Q: The target is Activator of Hsp90 ATPase homologue 1/2-like C-terminal domain-containing protein.

Target sequence: MEIKLIAQVKTVINAPIEKVWEALVNPEIIKEYMFGTTVVSDWKEGSQIVWKGEWKGKAYEDKGTILQFNERSILQYSHFSPLTGKPDLPENYHVVTITLTALKKGVEVELTQDNNETEKEQKHSEDNWNTMLEGLKKFLENKVSA

Starting binder: EDYFDLLIRFAQLLRRGSEEDMEEAKEVFEKLMKMLKNEPKGSPDEKQFRFKLNYIIHQHEDVIKKYFKNGKYLKLLKKNNDDDDDQ

The two are predicted to dock like this:
């Protein structure tokens, strides 16, 4: 598999690192900021990870493999979505890496995604991930205040 | 007509991008918009629908702007600040 361009986004979340990590791996919390998406995984290196969506009794799945799982530090997985319009082939998977770094105030969340074929795809991936990270940030920071 | 099959077909057509593909993409899009209009505003199903549709549109923005010169697409792009990926 050829790695082309890497999308990279960062945000700082004003919440304990334990809560940030939990929101990345707890399926009940993931549903809250990912529009009801059900995540299924054993959360072990080499295990499958599946993202299930449902609409009016019909379902689809994104899928991948957990590549690294270092609690409160690194979550890395491969990912394929049929919504890309690409066939389910190894060259159409992305490797997504989420890294947490404790700061003096808050937690830095850095996300990278490889295998973007063009600069426009890279930019669109970054925009999409920024939207997701902002949703996560809003959920965690607003949940503490509520 | 299955919502996810229509979304996947839409993405496939936009990715290929021939004139014939773009004519079919317009038909698929109109079906998707009818389904979206039937969802209660703000419901979980409406939010998921908007998120997935906007994901596809944003990945193909140049093709969309070229062949779909209807302001509806631009309004969708502008109003969806809460888009999340399933990635």
């Amino acid at each position: 598999m050829e790695i082309k361009l890497i999308a990279q986004v960062k945000t700082v979340i004003n919440a304990p690192i334990e809560k940030v990590w939990e929101a990345l791996v707890n399926p009940e919390i993931i549903k809250e900021y990912m529009f009801g998406t059900t995540v299924v995984s054993d959360w072990k290196e080499g295990s499958q990870i599946v993202w299930k969506g449902e609409w009016k009794g019909k379902a689809y799945e994104d899928k991948g493999t957990i590549l690294q799982f270092n609690e409160r530090s690194i979550l890395q997985y491969s990912h394929f979505s049929p919504l890309t319009g690409k066939p389910d082939l190894p060259e159409n998977y992305h490797v997504v890496t989420i890294t947490l770094t404790a700061l003096k105030k808050g937690v830095e969340v850095e996300l990278t995604q490889d295998n973007n074929e063009t600069e426009k795809e890279q930019k669109h991936s970054e925009d999409n991930w920024n939207t997701m990270l902002e949703g996560l940030k809003k959920f965690l920071e607003n949940k503490v205040s509520a | 007509e299955d919502y996810f099959d229509l979304l996947i077909r839409f993405a496939q057509l936009l990715r290929r991008g021939s004139e014939e593909d773009m004519e079919e993409a317009k038909e698929v899009f109109e079906k998707l918009m009818k389904m979206l209009k039937n969802e209660p505003k703000g419901s979980p199903d409406e939010k998921q629908f908007r998120f997935k549709l906007n994901y596809i549109i944003h990945q193909h923005e140049d093709v969309i702007k070229k062949y779909f010169k209807n302001g509806k697409y631009l309004k969708l792009l502008k109003k969806n600040n809460d888009d999340d990926d399933d990635q």

A: All structures and outcomes here are computed predictions, not laboratory measurements.

Q: The first round mutates the binder's aspartate 83 to glutamate. What happens?

A: Predicted affinity is essentially unchanged. Neither acidic side chain makes lasting contact with the target from this loop position, so the starting design remains the current lead.

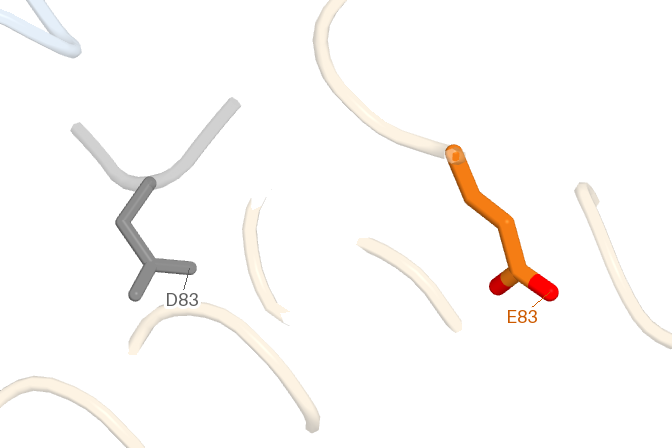
Aspartate 83 to glutamate, with the old side chain (gray) overlaid on the new (orange); target residues, blue in the close-ups, are too distant to appear. In every panel, a dashed line is a polar contact in that particular model; the discussion ignores those that don't recur across predictions.

Q: What about aspartate 85 to leucine, in the same tail?

A: The predicted effect is neutral. Leucine replaces a charge with a hydrophobic group, but neither residue settles against the target. The mutation is not kept.

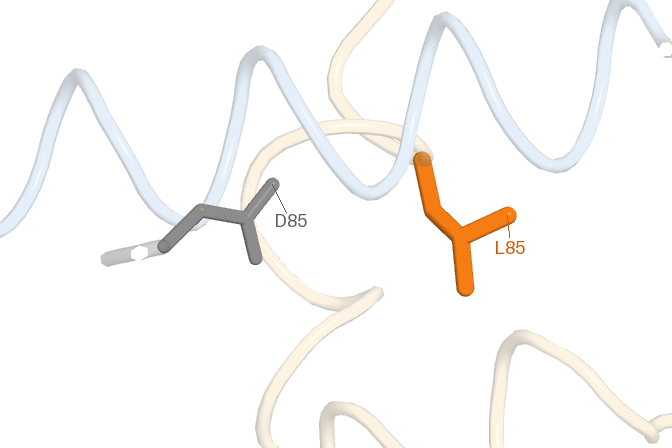
Aspartate 85 to leucine, overlaid, with no target residue near enough to draw.

Q: And tyrosine 3 to valine, in helix 1?

A: This is a predicted gain, and the variant becomes the current lead. Valine rests against the target's Trp55 as tyrosine did, so a large ring seems unnecessary here. The contacts don't explain the gain: binder Leu7 even leaves target Leu83, and binder Asp45 loses its salt bridge to target Lys56.

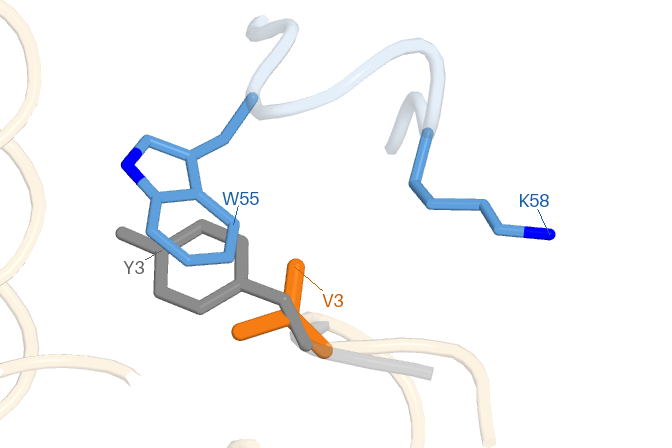
Tyrosine 3 to valine, beside target Trp55 and Lys58.

Q: Next door, how does phenylalanine 4 to tyrosine fare?

A: Predicted affinity is lower, so Phe4 stays. Its ring lies across the target's strands, touching Gly53, Glu54, Trp55, Lys58, Ala59 and Tyr60. Tyrosine keeps only Tyr60 of these and reaches target Leu83, while binder Lys52 loses its hydrogen bond to that Tyr60. The added hydroxyl may make the original seat harder to occupy.

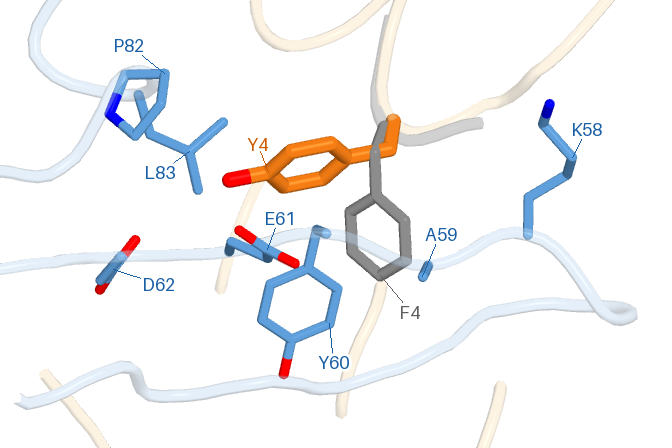
Phenylalanine 4 to tyrosine, near target Lys58, Ala59, Tyr60 and Leu83.

Q: What follows from isoleucine 8 to tryptophan in helix 1, with tyrosine 55 to alanine and histidine 58 to asparagine in helix 3?

A: A large predicted loss, and the model cannot place the binder reliably. In the current lead, Ile8 touches the target's Pro82, Tyr55 its Leu83 and Asn128, and His58 its His124. Adding bulk at one site while removing rings at the others could spoil the fit, but the blame cannot be divided.

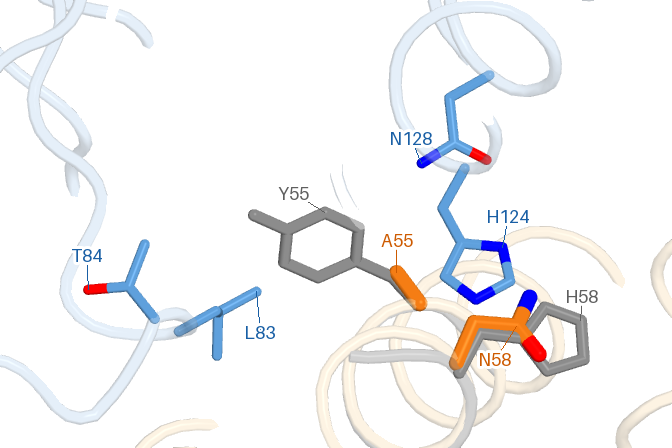
Histidine 58 to asparagine and tyrosine 55 to alanine, laid onto the earlier pose near target Leu83, Thr84, His124 and Asn128.

Q: Take phenylalanine 4 to leucine and alanine 11 to glutamate in helix 1, plus glutamine 48 to arginine in helix 3.

A: The variant is far less likely to bind, by the model, and has no dependable pose. It gives up the ring that covers the target's strands. It also introduces charges where Ala11 grazed target Leu83 to Gly85, and Gln48 grazed target Phe35, Gly53 and Glu54. Any of these could contribute, and none is kept.

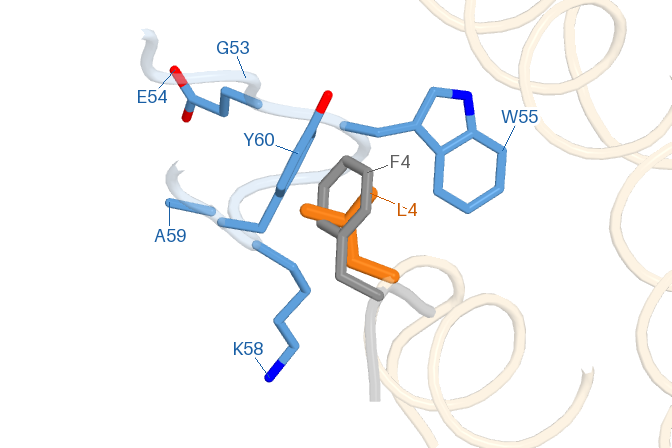
Phenylalanine 4 to leucine, laid onto the earlier pose by target Trp55, Lys58 and Tyr60.

Q: What does lysine 79 to glutamine do, in helix 4?

A: Predicted affinity holds level. Neither residue engages the target steadily. Binder Ala11 and Ile56 now touch target Leu83, without evident benefit, and the current lead stands.

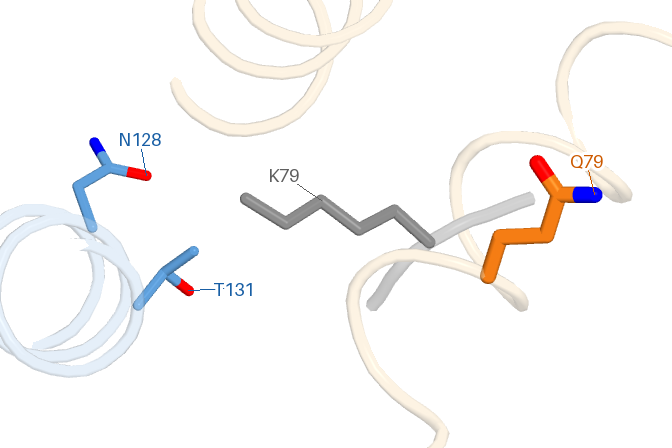
Lysine 79 to glutamine, with target Asn128 and Thr131.

Q: And glutamate 61 to lysine, in helix 3?

A: There is no clear predicted change. Glutamate only brushes the target's Lys120 and His124, whereas lysine leans on that histidine. This edge position seems to tolerate either charge, and Glu61 stays.

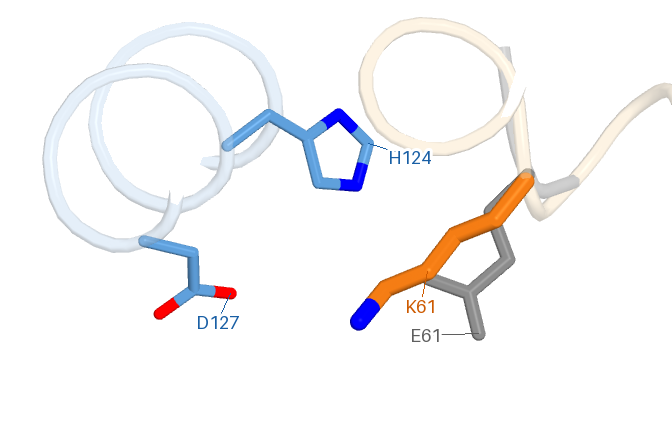
Glutamate 61 to lysine, overlaid, beside target His124 and Asp127.

Q: Suppose valine 3 to leucine and phenylalanine 4 to methionine come with phenylalanine 49 to tyrosine, in helix 3.

A: The predicted effect is negative, so they are dropped. Leu3 and Tyr49 preserve their predecessors' contact with target Trp55. Met4, however, touches only target Tyr60 and Leu83. Losing the flat ring's broad coverage is a plausible cause, though it is not isolated here.

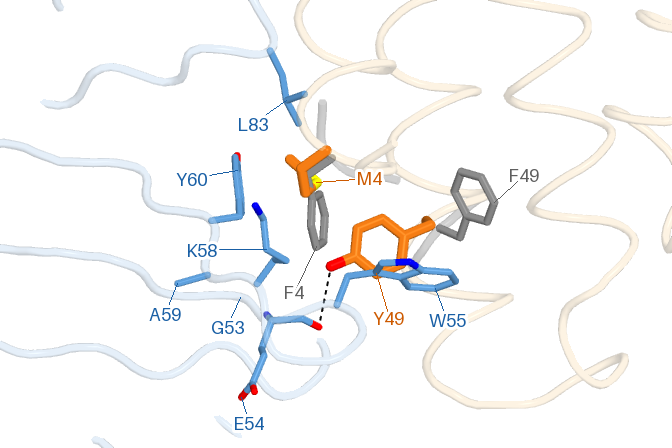
Phenylalanine 4 to methionine and phenylalanine 49 to tyrosine, around target Trp55, Tyr60 and Leu83.

Q: How about glutamine 12 to tyrosine, in helix 1?

A: That brings a predicted loss, and Gln12 remains. Glutamine fits against Gly85 in a target loop, which tyrosine hardly reaches, and binder His58 comes away from target His124. A flexible side chain may follow this backbone surface better than a rigid ring.

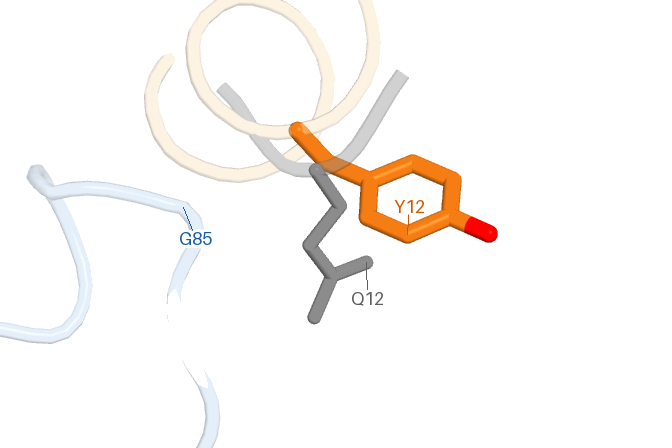
Glutamine 12 to tyrosine, next to target Gly85.

Q: One turn along, what about arginine 15 to tyrosine?

A: Predicted affinity is higher, making this the current lead. Arginine lay against the target's Gly85 and Lys86, putting positive charges close together. Tyrosine keeps those contacts and extends to target Pro87. Relief of repulsion and a ring against proline probably help. Binder Ala11 and Ile56 also meet target Leu83, and binder Tyr55 meets target Thr84.

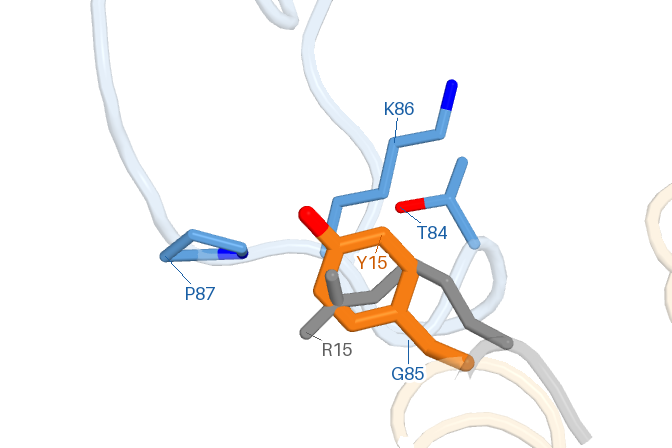
Arginine 15 to tyrosine, along target Gly85, Lys86 and Pro87.

Q: Consider isoleucine 8 to glutamine with, in helix 3, phenylalanine 51 to leucine and tyrosine 55 to asparagine.

A: The combination is less likely to bind, by the model, and is set aside. Gln8 still touches target Pro82, but Leu51 loses the ring's contacts with target Phe35 and Asn128. Asn55 exchanges target Leu83 and Thr84 for a hydrogen bond to target His124. That bond may not repay the lost aromatic packing.

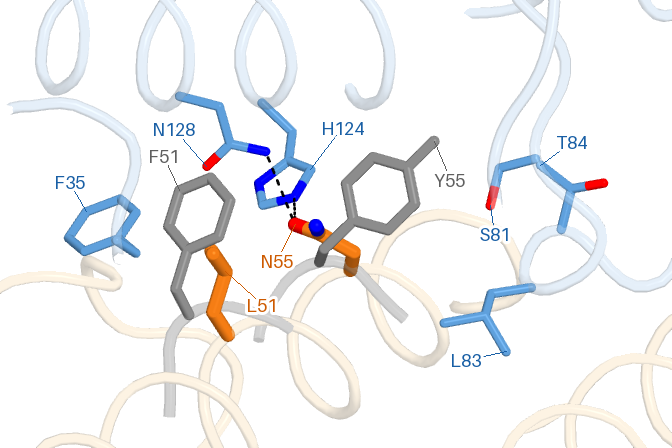
Tyrosine 55 to asparagine and phenylalanine 51 to leucine, near target Phe35, Leu83, Thr84 and His124.

Q: What of lysine 52 to valine, glutamine 59 to asparagine and lysine 65 to glutamine, all in helix 3?

A: Together they give a predicted loss and are not kept. Lys52 lay against the target's Tyr60 and Leu83, hydrogen-bonding to the former; the shorter valine reaches only Leu83. This may outweigh Asn59's new hydrogen bond to target Asn128 and the removal of Lys65's charge from beside target Lys120.

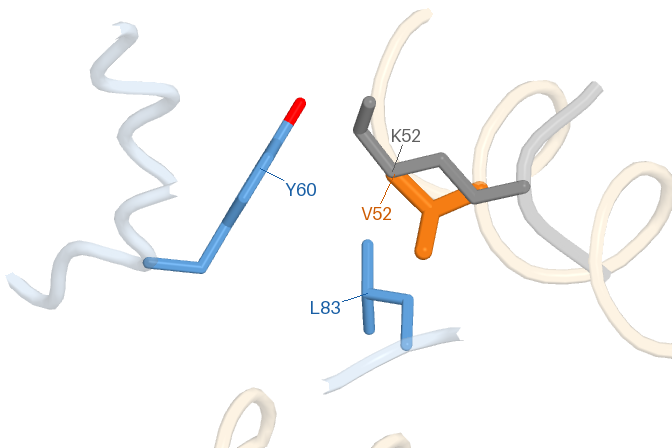
Lysine 52 to valine, facing target Tyr60 and Leu83.

Q: How does phenylalanine 4 to tyrosine behave now that the binder has Tyr15?

A: The predicted effect is about neutral, and Phe4 is retained. This time tyrosine holds on to the target's Trp55 and Lys58 as well as Tyr60, and adds Leu83, though it leaves Gly53, Glu54 and Ala59. Binder Asp5 forms a salt bridge with target Lys58. Keeping more of the strand surface may explain the difference from round 4.

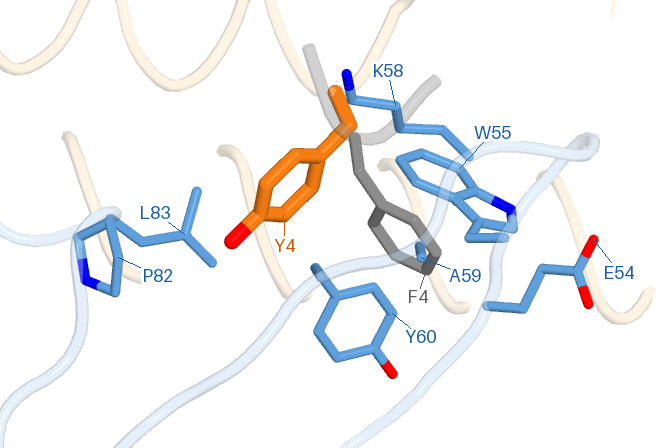
Phenylalanine 4 to tyrosine, among target Trp55, Lys58, Tyr60 and Leu83.

Q: In helix 3, what do glutamine 48 to arginine, lysine 52 to phenylalanine and glutamine 59 to leucine do together?

A: The predicted effect is positive, and all three enter the current lead. Arg48 keeps glutamine's contact with the target's Phe35, adds its Trp55 and hydrogen-bonds to its Glu54 backbone. Phe52 gives up lysine's hydrogen bond but offers a hydrophobic ring to target Tyr60 and Leu83. Leu59 nestles against target Thr84 and Glu121, where glutamine only skimmed the latter. Fuller packing is a reasonable explanation, but no mutation can be credited alone.

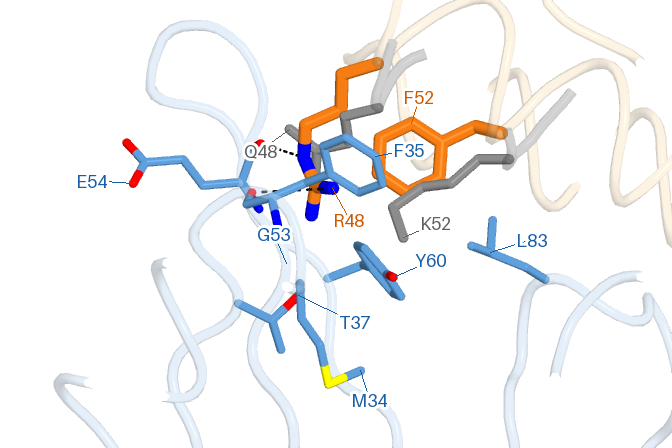
Glutamine 48 to arginine and lysine 52 to phenylalanine, with target Phe35, Glu54, Tyr60 and Leu83.

Q: What about phenylalanine 4 to tyrosine, tyrosine 15 to aspartate and, in helix 3, proline 44 to asparagine?

A: Predicted affinity is much lower, and the current lead stands. Tyr4 again retreats to target Tyr60 and Leu83. Asp15 gains a salt bridge with target Lys86 but loses target Pro87, while position 44 has no lasting contact either way. The charge pair appears unable to make up for the combined changes.

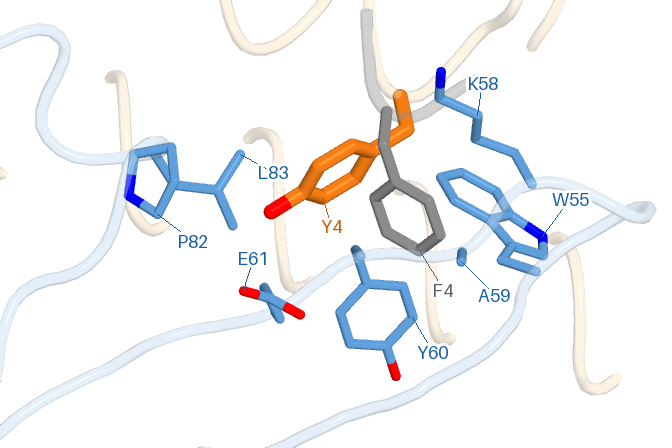
Phenylalanine 4 to tyrosine, near target Trp55, Lys58, Tyr60 and Leu83.

Q: And phenylalanine 4 to glutamate, with arginine 48 to leucine and histidine 60 to serine in helix 3?

A: The predicted loss is large, so none is adopted. Glu4 retains only target Ala59 and Tyr60. Leu48 cannot make arginine's hydrogen bond to the target's Glu54 backbone and leaves its Trp55. Ser60 loses histidine's hydrogen bond to the target's Thr84 backbone. The damage may well be cumulative.

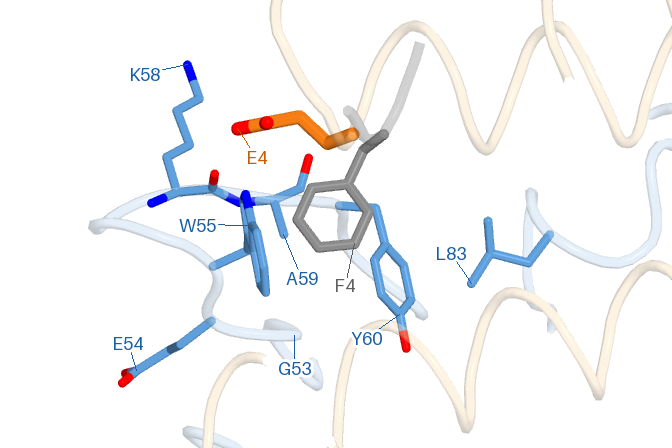
Phenylalanine 4 to glutamate, by target Trp55, Lys58, Ala59 and Tyr60.

Q: What does phenylalanine 4 to tyrosine do alone in the current lead?

A: It makes the design less likely to bind, by the model, and Phe4 stays. Tyrosine leaves the target's Glu54, Trp55, Lys58 and Ala59, touching just Tyr60 and Leu83. New salt bridges from binder Asp2 and Asp5 to target Lys58 seem not to compensate. As a lone mutation, it brings a predicted loss whenever the ring parts from target Trp55 and Lys58.

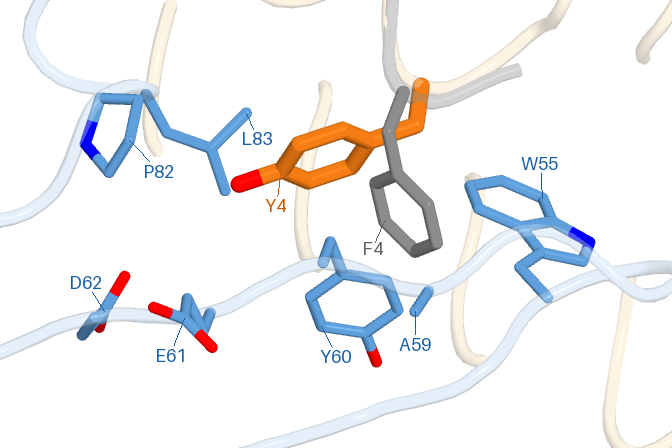
Phenylalanine 4 to tyrosine, with target Trp55, Ala59, Tyr60 and Leu83.

Q: What comes of glutamate 39 to aspartate, in a loop, with phenylalanine 52 to leucine and tyrosine 55 to histidine?

A: Predicted affinity is lower, and the mutations are dropped. Asp39 keeps the salt bridge to target Lys56 but no longer rests against that residue or target Trp55. Leu52 loses target Tyr60 and scarcely reaches target Leu83. His55 trades target Leu83 and Thr84 for a hydrogen bond to target His124. Each side chain is smaller, suggesting that lost packing is the shared cost.

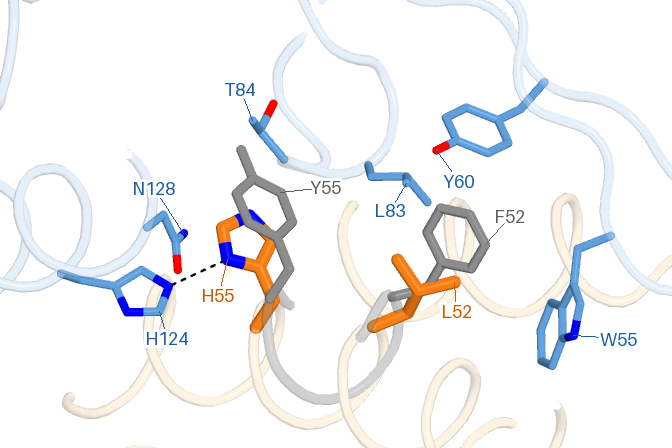
Tyrosine 55 to histidine and phenylalanine 52 to leucine, near target Tyr60, Leu83, Thr84 and His124.

Q: Which design is best overall?

A: The one from round 15, a large predicted gain over the start, with a confidently modelled interface. It carries tyrosine 3 to valine, arginine 15 to tyrosine, glutamine 48 to arginine, lysine 52 to phenylalanine and glutamine 59 to leucine.

Final binder: EDVFDLLIRFAQLLYRGSEEDMEEAKEVFEKLMKMLKNEPKGSPDEKRFRFFLNYIIHLHEDVIKKYFKNGKYLKLLKKNNDDDDDQ

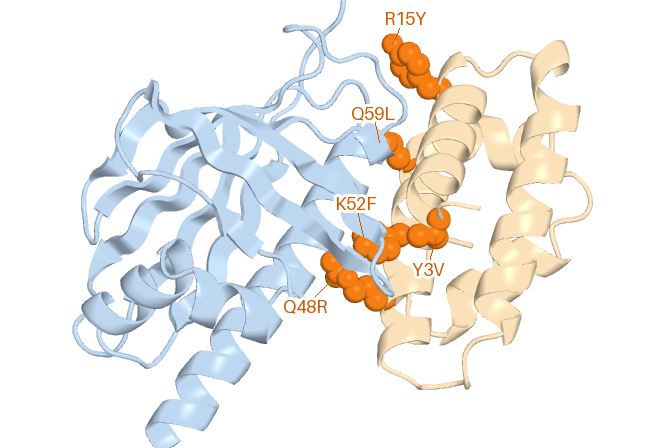
The final complex, with the target pale blue, the binder pale orange and side chains that differ from the start as orange spheres.

Q: What does this target want from a binder?

A: The predictions favor close packing on its strands around Trp55 and Tyr60 and on the stretch from Pro82 to Pro87. On binder helix 1, they favor a compact valine at 3, phenylalanine at 4 across the strands, glutamine over tyrosine at 12, and tyrosine at 15 against the target loop.

On helix 3, they favor aromatic rings at 52 and 55 around target Leu83, arginine at 48 reaching the target's Glu54 backbone, and leucine at 59, although that evidence comes from combined mutations. Binder Phe49 supports the contact with target Trp55, while binder Glu39 and Asp62 pair with target Lys56 and Lys120.

They disfavor replacing binder Phe4, placing a positive charge beside target Lys86, and trading broad ring contacts for a lone hydrogen bond or salt bridge. The mutations tried at binder positions 61, 79, 83 and 85 make little predicted difference.